# Swapping nanobody side chains against a TnsA endonuclease domain protein

A helix-borne tryptophan marks the site studied here, amid strands and charged loops on a TnsA endonuclease N-terminal domain-containing protein from Eubacteriales. The binder is a 113-residue nanobody, with three variable loops (CDR1, CDR2 and CDR3) on a supporting framework. Every structure and binding effect below is inferred by computation, not observed in an experiment.

Target sequence: MRKQIQKERCTKIKLEKCPRVCCLYDKVQLAVARMLNADPSIVQIECNIPLSLDEIPNDDLNLPSETYTTDFVIHFTDGKTAVREAVFRSHLSRPSVAERLELSRRYWQQQGIDDWGIIIDKERVP

Starting nanobody: QVQLQESGGGLVQAGGSLRLSCAASGNISRIFVVGWYRQAPGKEREFVAAIPNNGRAPYADSVKGRFTISRDNAKNTVYLQMNSLKPEDTAVYYCASGNEKYWGQGTQVTVSS

The two are predicted to dock like this:
């Protein structure tokens, strides 16, 4: 989950399963993108999908930014769709992160996408 | 909240064609993925095709090369063009969004031999 702000540096990569060049803003996003691209059950990955706040009930959320993006939308070979937000484990205790993640979850629930989850930087620990 | 309405079903001879339409309430460009599913009597609903807002449309193997899904955001509509129809394609066809969470009422397609 990423709040849209002024220009940010990103690592730009072209992955076979991404229709566009992916902009990846941190090591967690880069690791997740490579893992998803290698998964044979996945046919397409979309990065940095903007969310429209107008479409989401959010009166109870403290959202200081006007724009937010979802990190990954995943399309599987069977036509199903999932969402994954890449988050640093150390950020999970922040109320602002919890608010942004809840926004993302509500947005995708409205789209009927119940396969929503987070991937943290410890997902790679053996 | 999404409301979907199918139309375009009917009776057609084998080898014929039909185009199904799925009209959505609200702005369809805000609906990330729309799919078509079908259910024959006594069978489970099965996936036919889906069209994401961006990228390639997946198809079930049984319809590849015969069916084409498309999206017209200006008309707020998703289409399923069905060519070379077979009796096995007889079913109620449903338009759905969000991994089968939001469904239309269905439209009957009957293919006679």
């Amino acid at each position: 989950m990423r709040k849209q702000i002024q220009k940010e540096r990103c690592t730009k990569i072209k992955l076979e399963k991404c229709p566009r060049v992916c902009c990846l803003y941190d090591k967690v996003q880069l690791a997740v993108a490579r893992m998803l691209n290698a998964d044979p059950s996945i046919v397409q990955i979309e990065c940095n999908i903007p969310l429209s706040l107008d479409e989401i009930p959010n009166d109870d959320l403290n959202l200081p930014s006007e724009t937010y993006t979802t990190d990954f939308v995943i399309h599987f070979t069977d036509g199903k769709t999932a969402v994954r937000e890449a988050v640093f484990r150390s950020h999970l205790s922040r109320p602002s992160v919890a608010e942004r993640l809840e926004l993302s979850r509500r947005y995708w629930q409205q789209q009927g996408i119940d396969d929503w989850g987070i991937i943290i930087d410890k997902e790679r620990v053996p | 909240q999404v409301q979907l309405q199918e139309s375009g079903g009917g009776l057609v001879q084998a080898g014929g064609s039909l185009r199904l339409s799925c009209a959505a309430s609200g702005n369809i460009s805000r609906i990330f993925v729309v799919g078509w599913y079908r259910q024959a009597p006594g069978k489970e609903r099965e996936f036919v095709a889906a069209i994401p807002n961006n990228g390639r449309a997946p198809y079930a193997d049984s319809v590849k090369g015969r069916f084409t899904i498309s999206r017209d955001n200006a008309k707020n509509t998703v289409y399923l063009q069905m060519n070379s129809l077979k009796p096995e394609d007889t079913a109620v066809y449903y338009c759905a969004s969000g991994n089968e969470k939001y469904w239309g009422q269905g439209t009957q397609v009957t293919v006679s031999s």

Numbering runs sequentially along each chain, not by an antibody scheme. Each variant is made from the current lead, initially the starting nanobody, and compared with it.

## F32D and Y102F

The binder's F32, in CDR1, rests against target E46, I49, V73, H75 and W108. Its Y102, in CDR3, lies along target Q110 to G112. Are F32D and Y102F predicted to weaken binding?

Yes, they are, and neither is kept. The variant cannot be placed reliably on the target. A negative charge beside E46 and a hydrophobic patch is a plausible cause, although Y102F may contribute.

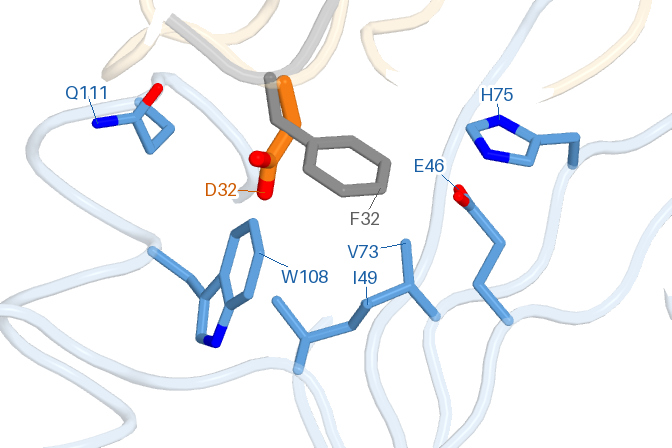
F32D laid onto the earlier pose near target E46, V73 and W108, with the old side chain gray, the new one orange and target residues blue. Here and below, any dashes link polar atoms that lie close in one sampled model; the text follows the consensus of the predictions, so the two can differ.

## E100Q

In CDR3, the binder's E100 forms a salt bridge with target K80. Is the interaction likely to be reinforced by E100Q?

Yes, likely by a large margin, and this variant becomes the current lead. Q100 lies against K80 and hydrogen-bonds to the target's D78 backbone. The pose shifts, letting framework Y37 bond to the target's G79 backbone. Shedding a negative charge near acidic D78 may be worth more than the salt bridge.

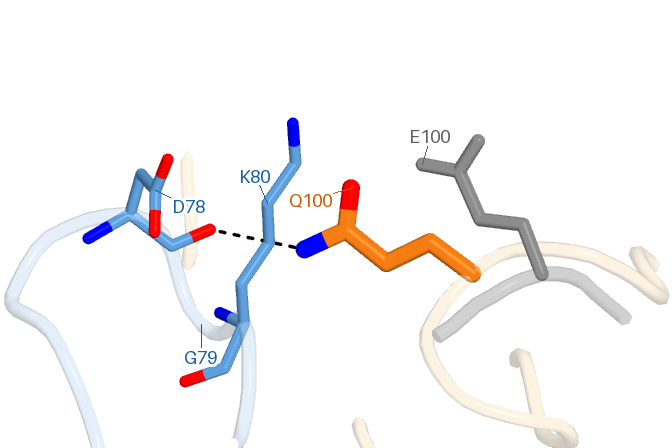
E100Q beside target D78, G79 and K80.

## F32M

The binder's F32 now nestles among target I49, V73, W108 and Q111. Does the F32M variant outperform the current lead in predicted binding?

No, it underperforms badly and is dropped. M32 only grazes Q111, and binder R30 loses its backbone hydrogen bond to that residue. Methionine is hydrophobic, but its flexible chain probably cannot replace a broad, flat ring.

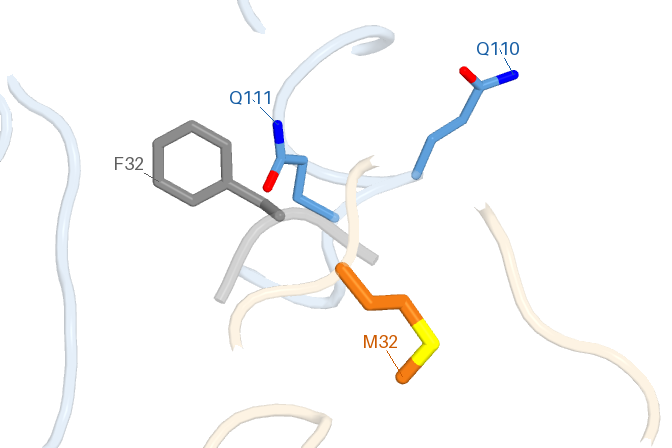
F32M near target Q110 and Q111, with the old binder laid onto the new pose.

## F32S and P52Y

Near the patch holding binder F32, P52 of CDR2 touches target E46 and H75. Assume F32S and P52Y are introduced. Is binding predicted to drop?

Yes, it is predicted to drop steeply, so the current lead stands. No dependable pose emerges. Serine may leave the patch uncovered while tyrosine crowds its edge, but their effects cannot be separated.

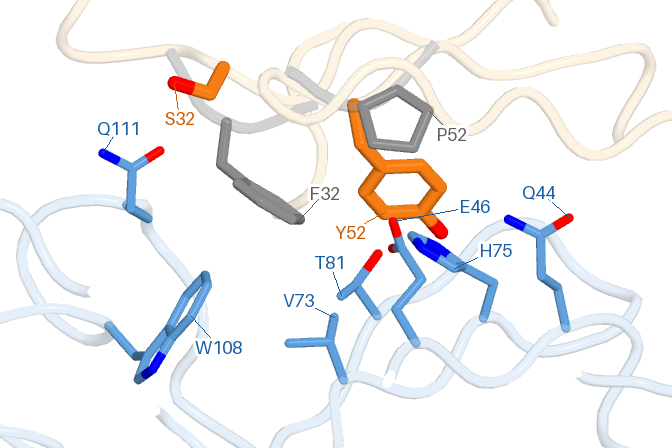
F32S and P52Y laid onto the earlier pose, near target E46, H75 and W108.

## R56N and P58N

In CDR2, the binder's R56 touches target P19 and makes a backbone hydrogen bond to Q44, while its P58 leans on target Q44 and H75. Do R56N and P58N weaken modelled binding?

No, they strengthen it, and both carry forward. N56 keeps the backbone bond, N58 meets target V43, and binder N54 gains a hydrogen bond to Q44. Removing a long side chain and a rigid proline may help the loop settle along the target strand.

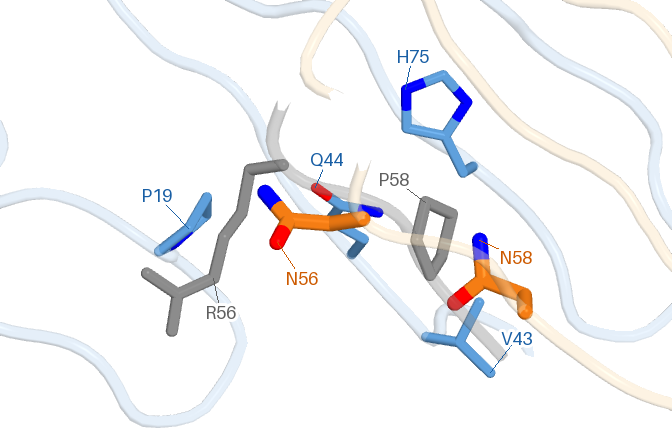
R56N and P58N with target P19, V43, Q44 and H75.

## R30Q and G98N

The binder's R30, in CDR1, makes a salt bridge with target E55 and a backbone hydrogen bond to Q111. Its G98, in CDR3, skims target Q111 and G112. Are R30Q and G98N likely to reinforce the interaction?

No, they likely undermine it severely, and both are discarded. N98 bonds to the Q111 backbone, but Q30 makes only faint contact, and binder F32 loses its backbone bond to Q111. The new bond apparently cannot repay the loosening of CDR1.

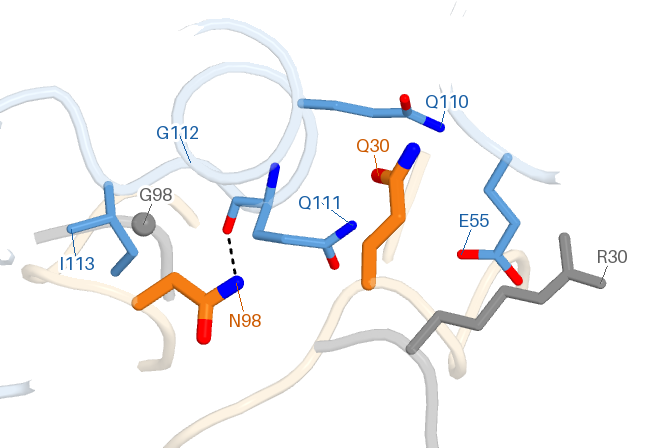
R30Q and G98N with target E55, Q110, Q111 and G112.

## N99S

The binder's N99, in CDR3, sits against target K80 and T81 and hydrogen-bonds to the T81 backbone. Is the N99S variant expected to bind better than the current lead?

No, it is expected to bind far worse, so asparagine stays. The pose shifts, and S99 bonds to the backbone of target G112 instead. Binder F32 also loses its contact with target H75 and its backbone bond to Q111. Letting go of T81 may unsettle the wider interface.

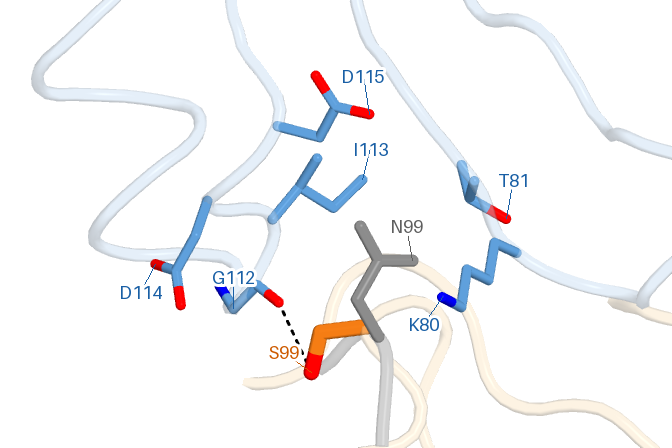
N99S among target K80, T81, G112 and I113.

## F32Y and N54T

The binder's F32 touches target V73, H75, W108 and Q111, and its N54, in CDR2, hydrogen-bonds to target Q44 and E46. With F32Y and N54T in place, is binding predicted to fall?

No, it is predicted to rise, and both swaps join the current lead. Y32 keeps most of the ring's packing and adds a hydrogen bond to E46. T54 still bonds to E46, and binder N56 now does too. Tyrosine seems to suit a hydrophobic patch with a polar rim, though the gain belongs to the pair.

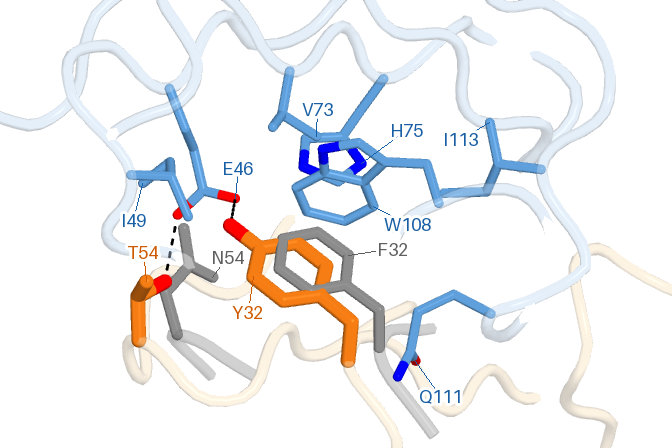
F32Y and N54T with target E46, I49, V73 and W108.

## N56F and G98L

The binder's N56 touches target P19 and bonds to Q44 and E46, while its G98 scarcely reaches target Q111 and G112. Do N56F and G98L weaken computed binding?

No, it looks about the same, and the swaps are not adopted. F56 spreads over target P19 and R20, keeping the backbone bond to Q44 but not the bond to E46. L98 rests on Q111. Added packing may roughly offset the lost polar contact.

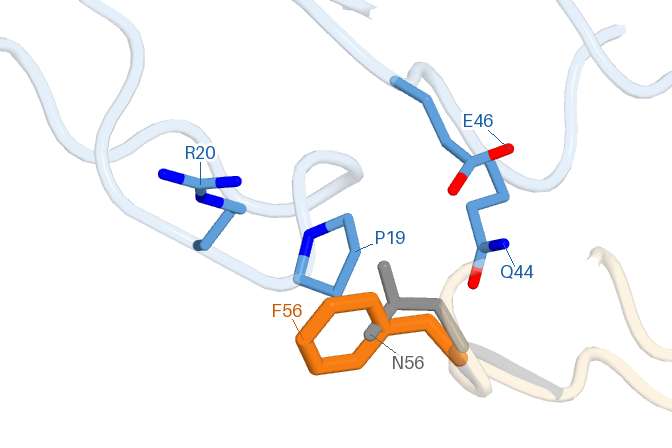
N56F beside target P19, R20, Q44 and E46.

## N58T and N99S

The binder's N58 lies against target V43 and Q44. Its N99 touches target T81 and I113 and bonds to the T81 backbone. Is the interaction likely to be reinforced by N58T and N99S?

Yes, it is likely reinforced, and both swaps are kept. T58 has the same partners as before. This time S99 preserves the T81 and I113 contacts while adding a backbone-to-backbone hydrogen bond with target G112, and binder Y32 gains a bond to target H75. The contrast with N99S alone suggests that serine depends on its surroundings, which now include the binder's Y32, T54 and T58.

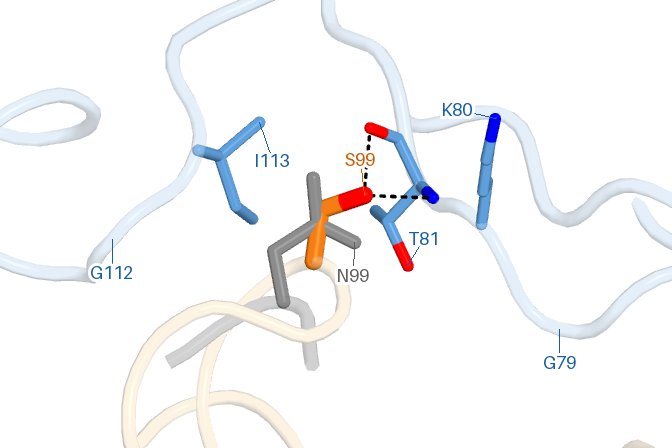
N99S with target T81, G112 and I113.

## Y32Q

The binder's Y32 hydrogen-bonds to target E46 and H75 and presses against V73, W108 and Q111. Does the Y32Q variant outperform the current lead in modelled binding?

No, it falls far short and is set aside. Q32 retains only packing against W108 and Q111, and binder S99 loses its bonds to target T81 and G112. Glutamine can form hydrogen bonds, but probably lacks the reach and shape to span this patch.

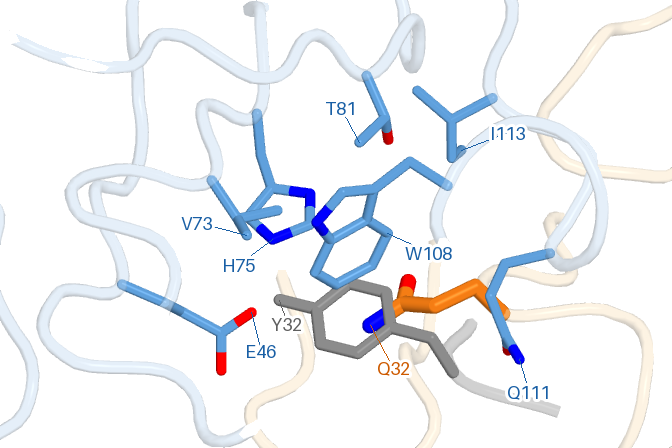
Y32Q among target E46, V73, H75, W108 and Q111.

## R30H

The binder's R30 forms salt bridges with target D54 and E55 and a backbone bond to Q111. Suppose R30H is introduced. Is binding predicted to drop?

No, it is predicted to stay roughly level, and the current lead keeps arginine. H30 touches and hydrogen-bonds to E55, and the backbone bond survives. The salt bridges appear dispensable when these contacts remain.

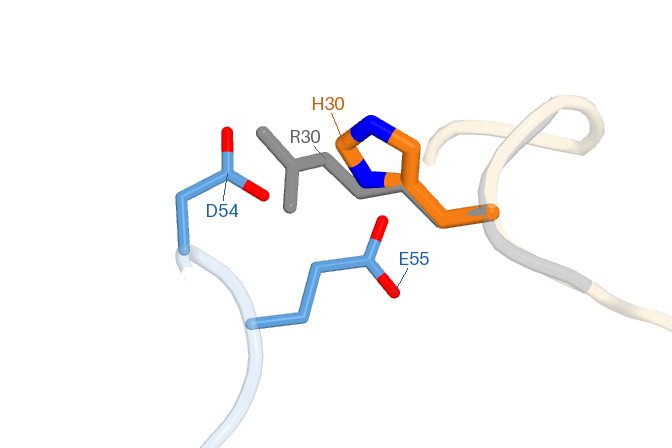
R30H beside target D54 and E55.

## P52A and Y102K

The binder's P52 rests on target E46 and H75, whereas its Y102 only brushes target G112. Are P52A and Y102K expected to weaken binding?

Yes, greatly, and neither carries forward. A52 hardly reaches E46, and K102 finds no lasting partner. Bonds along CDR2 rearrange, with binder N56 losing its hydrogen bond to E46. Proline may both fill space and brace the loop, although the lysine could share the blame.

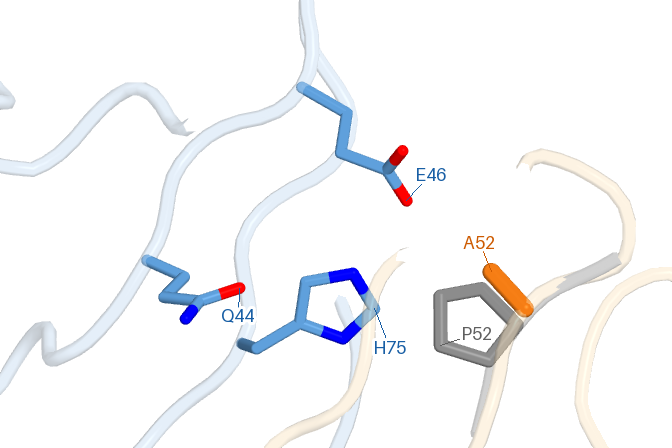
P52A near target Q44, E46 and H75.

## Y32I

The binder's Y32 spans from target V73 and W108 to the polar E46 and H75. Is Y32I likely to reinforce the interaction?

No, it is likely to undermine it heavily, and tyrosine stays. Without a trustworthy pose, there are no contacts to explain the loss. Together with the methionine variant, it suggests that hydrophobicity without an aromatic ring is insufficient here.

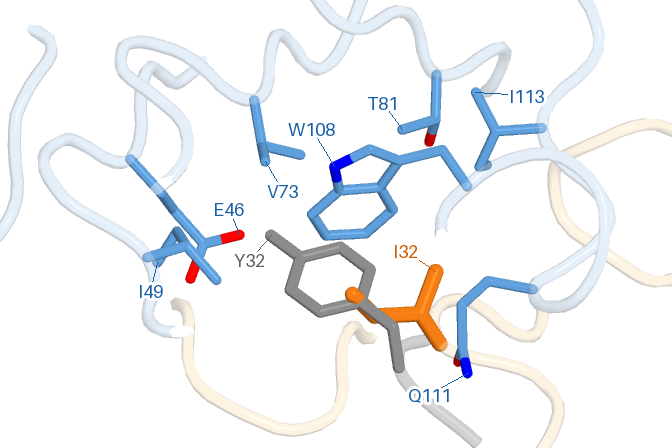
Y32I with target E46, I49, V73 and W108.

## V33S and S99G

The binder's V33, in CDR1, lightly touches target H75, T81 and I113. Its S99 bonds to the backbones of target T81 and G112. Does a variant with V33S and S99G beat the current lead in predicted binding?

No, it underperforms and is not kept. S33 just grazes target Q111, and G99 makes only glancing contact with Q111 and I113. Glycine has no hydroxyl and may loosen CDR3, but a cost from V33S cannot be excluded.

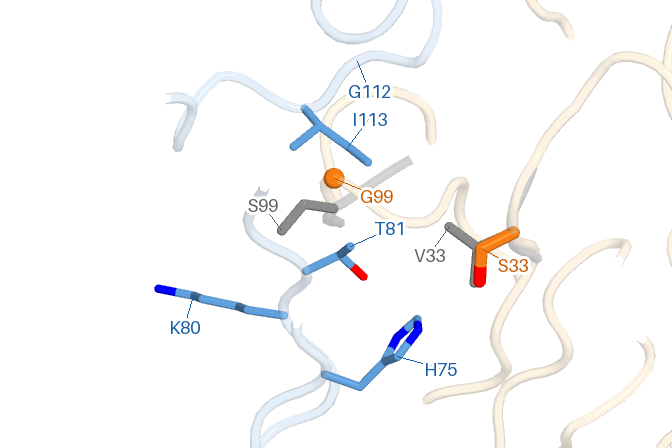
V33S and S99G near target H75, T81, G112 and I113.

## Y32E and Q100N

The binder's Y32 covers target V73 and W108 and bonds to E46 and H75. Its Q100 touches target K80 and bonds to the D78 backbone. If Y32E and Q100N are introduced, is binding predicted to drop?

Yes, a sharp drop is predicted, and both are rejected. The variant's position on the target is uncertain. Glutamate removes the ring and may repel E46, while the shorter asparagine may fall short of D78.

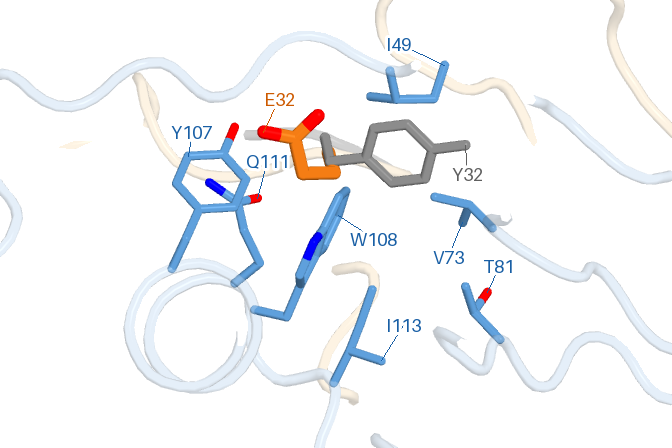
Y32E laid onto the earlier pose, near target I49, V73, W108 and Q111.

## T58K and S99R

The binder's T58 sits on target V43 and Q44, and its S99 fits against target T81, G112 and I113. Do T58K and S99R weaken modelled binding?

Yes, substantially, so the current lead is unchanged. K58 reaches instead to target H75 and the F76 backbone, while R99 lies against target Q111. Binder Q100 loses its hold on target D78 and K80. These long, charged side chains probably fit poorly where the small ones sit.

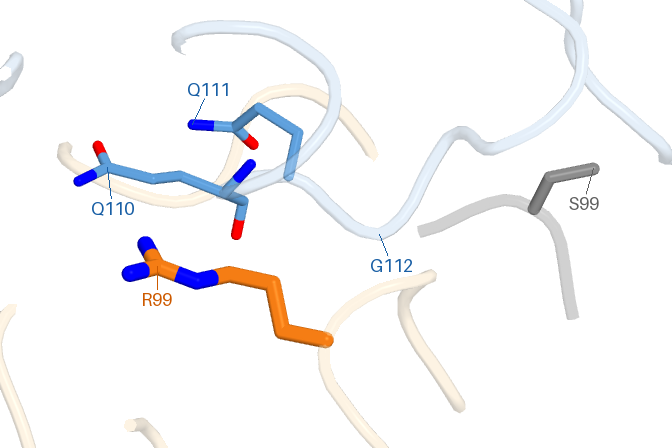
S99R near target Q110, Q111 and G112, with the old binder laid onto the new pose.

## What this target wants from a binder

The best design overall carries F32Y, N54T, R56N, P58T, N99S and E100Q. It is predicted to bind far better than the starting nanobody, and its interface is modelled with confidence.

Final nanobody: QVQLQESGGGLVQAGGSLRLSCAASGNISRIYVVGWYRQAPGKEREFVAAIPNTGNATYADSVKGRFTISRDNAKNTVYLQMNSLKPEDTAVYYCASGSQKYWGQGTQVTVSS

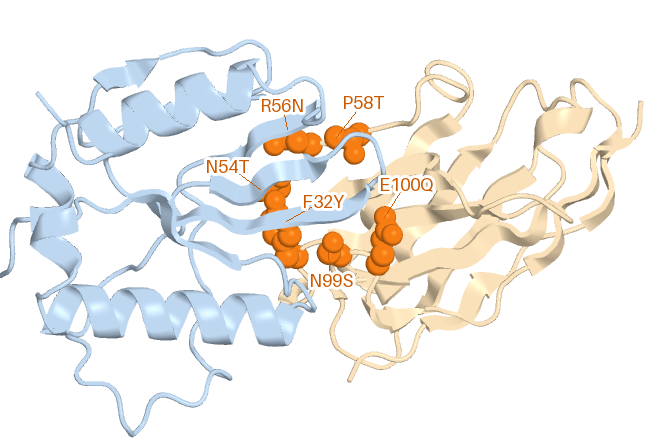
The whole final complex, with the target pale blue, the binder pale orange and side chains that differ from the start as orange spheres.

The predictions most consistently favor an aromatic ring at binder position 32, against target V73 and W108. Tyrosine also offers hydrogen bonds to target E46 and H75. Every variant without that ring fares worse, whether the replacement is acidic, polar or hydrophobic.

In CDR2, they favor P52 with compact polar side chains at 54, 56 and 58, along target V43, Q44 and E46, though phenylalanine at 56 is tolerated alongside G98L. In CDR3, they favor neutral glutamine over glutamate at 100, and a small polar residue at 99 that stays bonded to the target's T81 backbone. Serine manages this in only one of the settings where it is introduced, and the paired swaps involving glycine or arginine there both lose ground.

Around the edge, framework Y37 and F47 meet the target's loop at D78 and G79, binder K101 pairs with target D114, and binder position 30 accepts arginine or histidine facing target E55. The predictions argue against sacrificing the ring, the T81 contact or the backbone bonds between CDR1 and target Q111 for new contacts elsewhere.